Client: My target is a bacterial phosphoglycolate phosphatase: MIKAIIFDFDGVLVESAHIKTEAFRRLFSHWGNKVHEVVEYHIQNAGISRYVKFKNIYENILHEPYTEEIGLKLGGKFSKIVLNEIKRALFVKGAEEFLHKNYNRYLFFIASGTPQDELNGIICFKGINKYFKNIFGAPATKPEIINSIVKKNKLGKGEVVLIGDAESDKKAAESTEIHFILRLNAENSHVLSHHTIKDLTELKEKIMEFDSVSTNISYV

The starting minibinder is: MSSGESVSELLERVRRAVEKLMANRGSFAFTDPGALARIEERLREAADRGDLSTALAALWELILYAEDEEARDAIFDLIEEVKAALRRERQ

Consultant: Every structure and change in binding here is predicted, not measured.

Client: Assume W60->F is introduced into the binder. Is binding predicted to drop?

Consultant: Yes, sharply. W60, on helix 3, lies against target S79, L83, D117 and E118. With phenylalanine, no reliable complex emerges, so the smaller ring may fill this site poorly in this sequence.

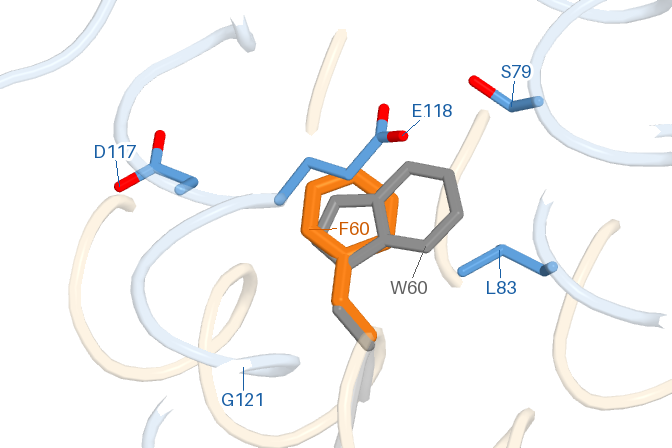
Binder W60->F overlaid on the parent's pose near S79, L83, D117 and E118, with the old side chain gray, the new orange and target residues blue. The close-ups each come from a single predicted structure, whose polar contacts are dashed; the discussion ignores those that don't recur across predictions.

Client: Is S8->R/W60->F a gain-of-affinity pair?

Consultant: No, predicted affinity falls steeply. Binder S8, on helix 1, has no lasting target contact, and the pose is again uncertain. Arginine there does not rescue F60.

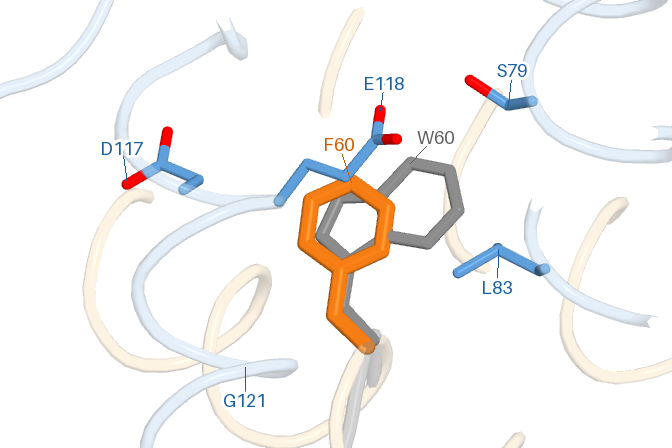
W60->F overlaid on the parent's pose, near target S79, L83, D117 and E118.

Client: Does binding survive S53->K/F76->E intact?

Consultant: No, it is predicted to weaken greatly, with no dependable pose. Binder S53, on helix 3, grazes target D117, while F76, on helix 4, rests on target S79, K80 and L83. Glutamate puts charge where a ring covered nonpolar atoms, which may be costly, but either edit could be responsible.

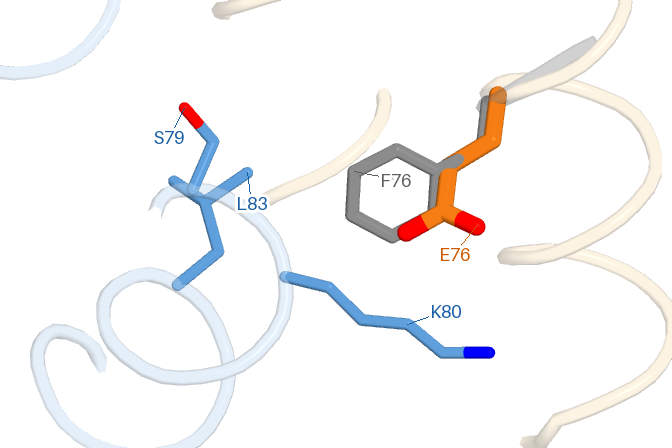
F76->E beside target S79, K80 and L83.

Client: Any binding benefit from S53->K/L64->V?

Consultant: None, the pair is a large predicted liability. K53 forms no stable contact, despite the acidic target D117 nearby. Binder L64, on helix 3, nestles against target L83, I122 and F125. The shorter valine keeps F125 and the backbone hydrogen bond to target K87, but trades L83 and I122 for G121. Binder W60 also loses L83, and E61 loses G121 and C124. Thinner packing may explain the drop, though K53 could contribute.

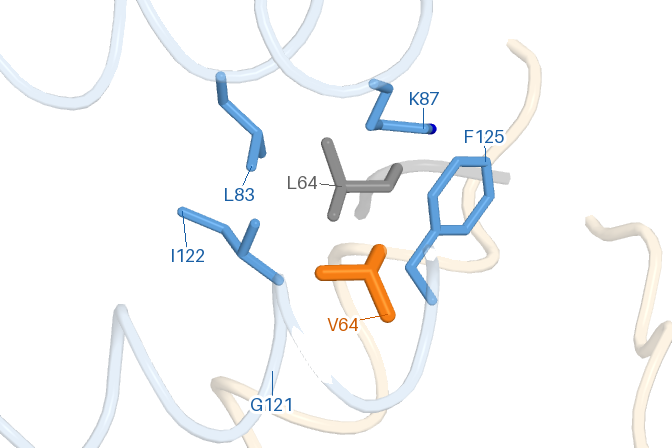
L64->V among target L83, K87, G121, I122 and F125.

Client: Suppose we introduce L64->M/R72->S. Is binding predicted to drop?

Consultant: No, it stays about level, so the parent sequence stands. Methionine, long and nonpolar, keeps target L83, I122 and F125 and adds packing on I86 and K87, though the backbone hydrogen bond goes and binder W60 loses L83. On helix 4, serine removes a positive charge near target K87 and just brushes L83. Gains and losses may cancel.

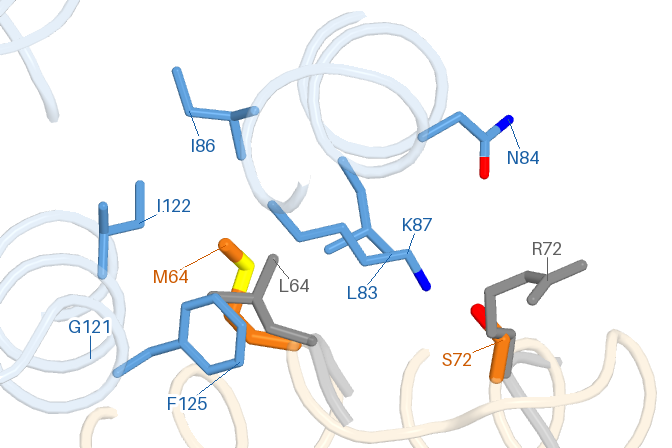
L64->M/R72->S near target L83, I86, K87, I122 and F125.

Client: Does R42->K/W60->F raise affinity?

Consultant: No, predicted affinity is much lower, and the binder cannot be placed reliably. Its R42, on helix 2, only skims target C124, and lysine keeps the charge. Since W60->F alone does similar damage, this says little about K42.

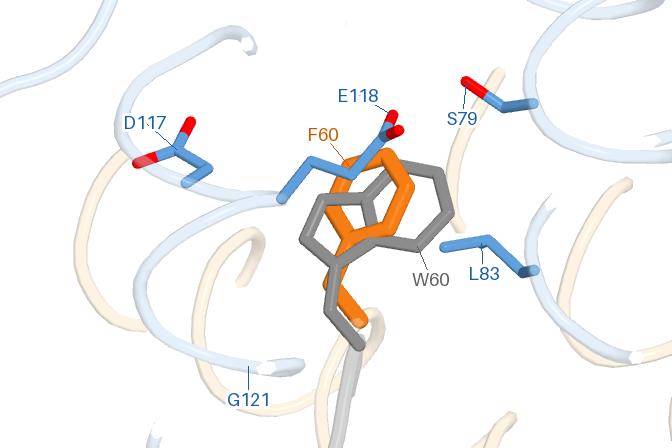
W60->F beside target S79, L83, D117 and E118.

Client: Does binding come through L56->I intact?

Consultant: Yes, and it is predicted to improve. Both side chains lie against target D117 from helix 3. Around them, binder S53 gains a hydrogen bond to D117, R72 settles against target L83, and W60 leaves D117. Isoleucine branches closer to the backbone and may seat the helix a little differently. The parent sequence now carries I56.

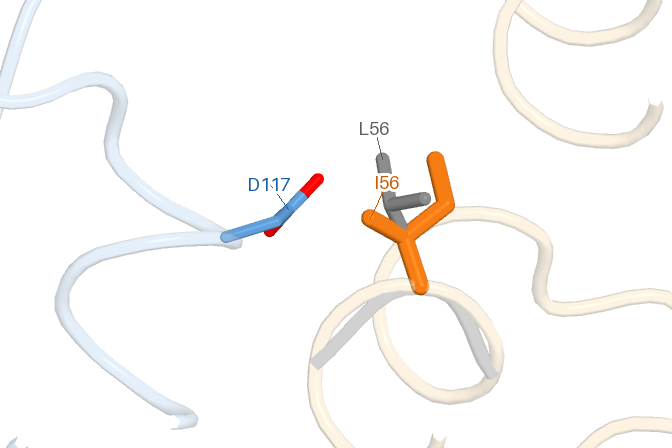
L56->I beside target D117.

Client: Is there any benefit from W60->F/I63->A?

Consultant: Yes, a large predicted benefit, and both edits join the parent sequence. F60 keeps the tryptophan's contacts with target S79, L83 and E118. One turn along helix 3, I63 presses on L83, whereas alanine hardly reaches it. Binder F76 shifts from target G76 onto S79 and L83, and R72 leaves L83.

Smaller side chains may let the F76 ring settle in. W60->F fares badly in the earlier rounds, so context matters, but I cannot tell whether A63, I56 or both make the difference.

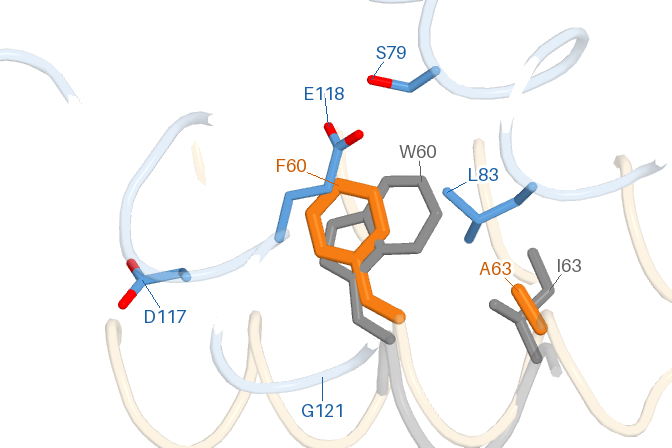
W60->F/I63->A near target S79, L83, D117 and E118.

Client: Assume A29->V is added. Is binding predicted to fall?

Consultant: No, it holds about level. Neither side chain engages the target from this binder loop, so the extra bulk seems to have nothing to grip. The parent sequence keeps A29.

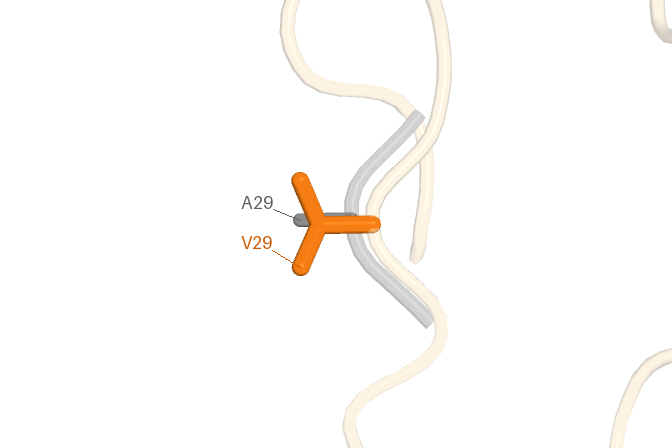
A29->V, with no target residue close enough to draw.

Client: Is R72->T/R90->A a gain-of-affinity pair?

Consultant: No, predicted affinity is essentially unchanged, and neither edit is kept. Threonine removes the like-charge pairing with target K87 and leans on target K80. Binder position 90, also on helix 4, makes no sustained contact either way. Together with the serine round, this suggests the repulsion costs little.

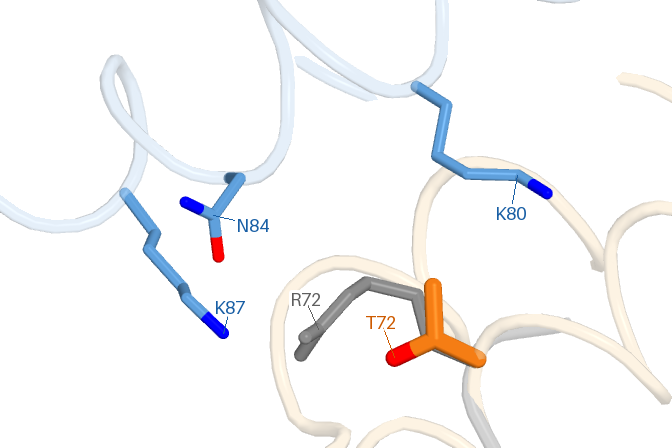
R72->T near target K80, N84 and K87.

Client: Does binding withstand A58->T?

Consultant: Yes, it is predicted to stay much the same. Although position 58 is on the binder's main contact helix, neither alanine nor threonine holds on to the target. The parent sequence is unchanged.

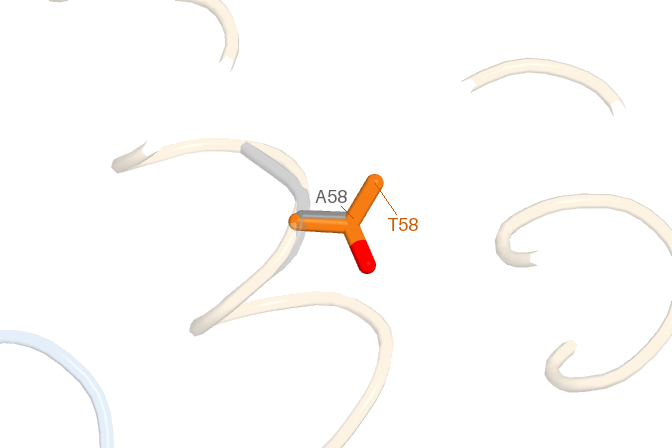
A58->T, with no target residue in drawing range.

Client: Any binding benefit from L10->F/M22->I?

Consultant: No predicted benefit or harm, so neither is carried forward. Both are nonpolar swaps on the binder's helix 1, without persistent target contact before or after.

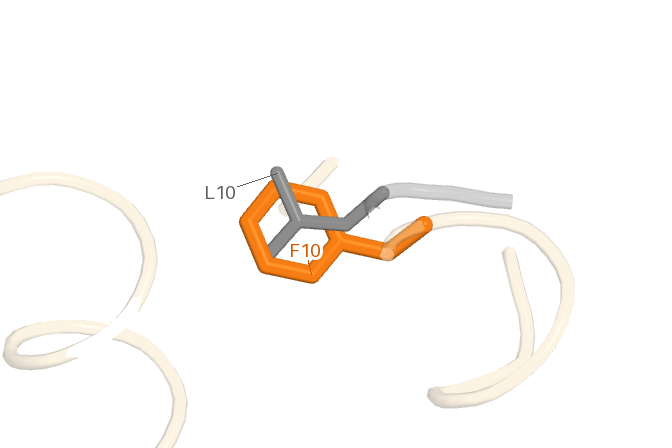
L10->F, with no target residue near enough to show.

Client: Suppose F76->I/K83->R goes in. Is binding predicted to drop?

Consultant: Yes, substantially. Isoleucine keeps the ring's contacts with target S79, K80 and L83 and adds G76. Binder K83, on helix 4, only grazes target Y51, whereas arginine hydrogen-bonds to it and forms salt bridges with target D117 and E118, but approaches the positive target R50. Binder S53 loses its hydrogen bond to D117, and the salt bridge to target K80 passes from binder D73 to D77.

The new contacts look attractive and do not readily explain the drop. Losing the flat ring or disturbing the polar network could matter, but the edits cannot be separated.

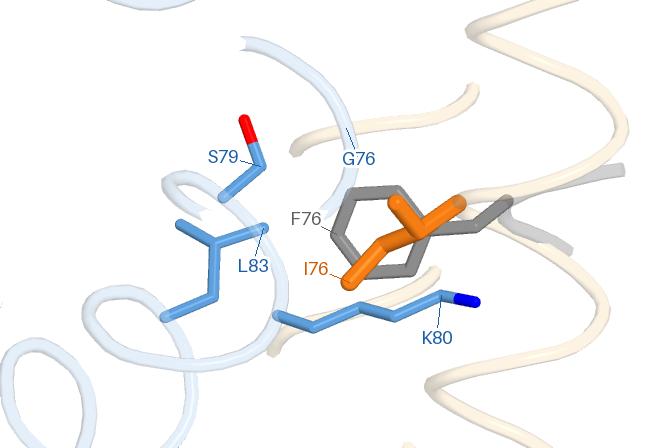
F76->I among target G76, S79, K80 and L83.

Client: Is S6->T a gain-of-affinity edit?

Consultant: No, computed affinity barely moves. The edit adds a methyl group in a loop near the binder's N-terminus, where neither residue keeps contact with the target. S6 stays.

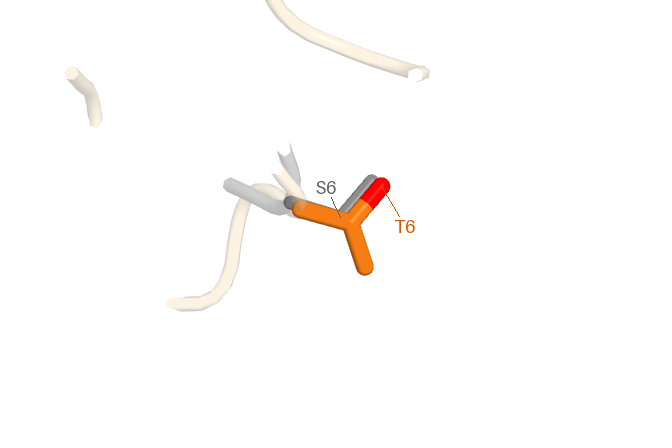
S6->T, with no target residue close enough to draw.

Client: Does binding survive R38->M intact?

Consultant: No, it is predicted to weaken severely, leaving no trustworthy pose. Binder R38, on helix 2, makes only glancing contact with target C124, too little to explain this. Its charge may support the binder's fold or orientation.

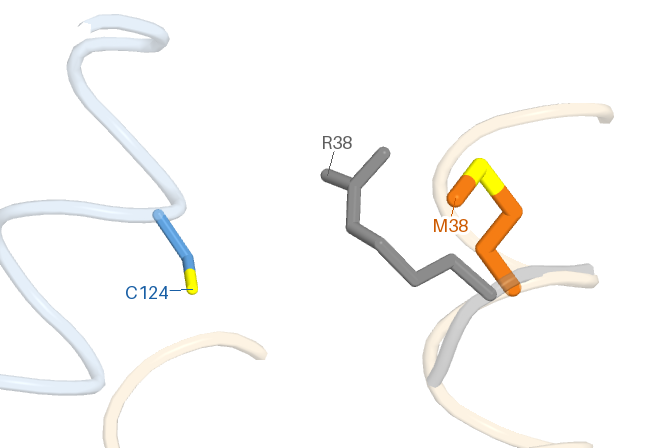
R38->M overlaid on the parent's pose, near target C124.

Client: Which design comes out best?

Consultant: The one carrying L56->I/W60->F/I63->A, predicted to bind far better than the start, with a confidently modelled interface: MSSGESVSELLERVRRAVEKLMANRGSFAFTDPGALARIEERLREAADRGDLSTAIAALFELALYAEDEEARDAIFDLIEEVKAALRRERQ

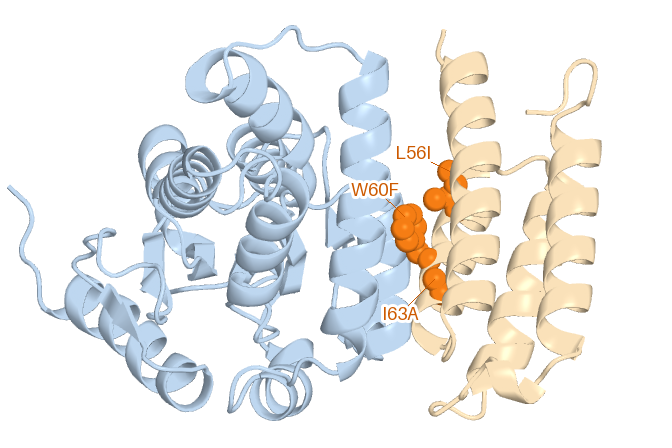
The final complex, with the target pale blue, the binder pale orange and the changed side chains as orange spheres.

Client: What does this target want from a binder?

Consultant: The predictions favor nonpolar packing from helices 3 and 4 around target L83. That means phenylalanine at binder positions 60 and 76, with F60 accompanied by I56 and a small A63. Position 64 appears to suit a long nonpolar side chain, leucine or perhaps methionine, reaching target L83, I122 and F125. Binder E61 and Y65 also cover F125, though neither is varied here.

Polar contacts border this patch: binder S53 hydrogen-bonds to target D117, D73 pairs with target K80, and E67 and the A66 backbone hold target K87. Position 72 seems tolerant, and the edits away from the interface bring no predicted gain.

The predictions argue against W60->F alone in the starting sequence, and against R38->M. Be wary too of K53, V64, R83, and glutamate or isoleucine at 76, although each appears only in paired edits.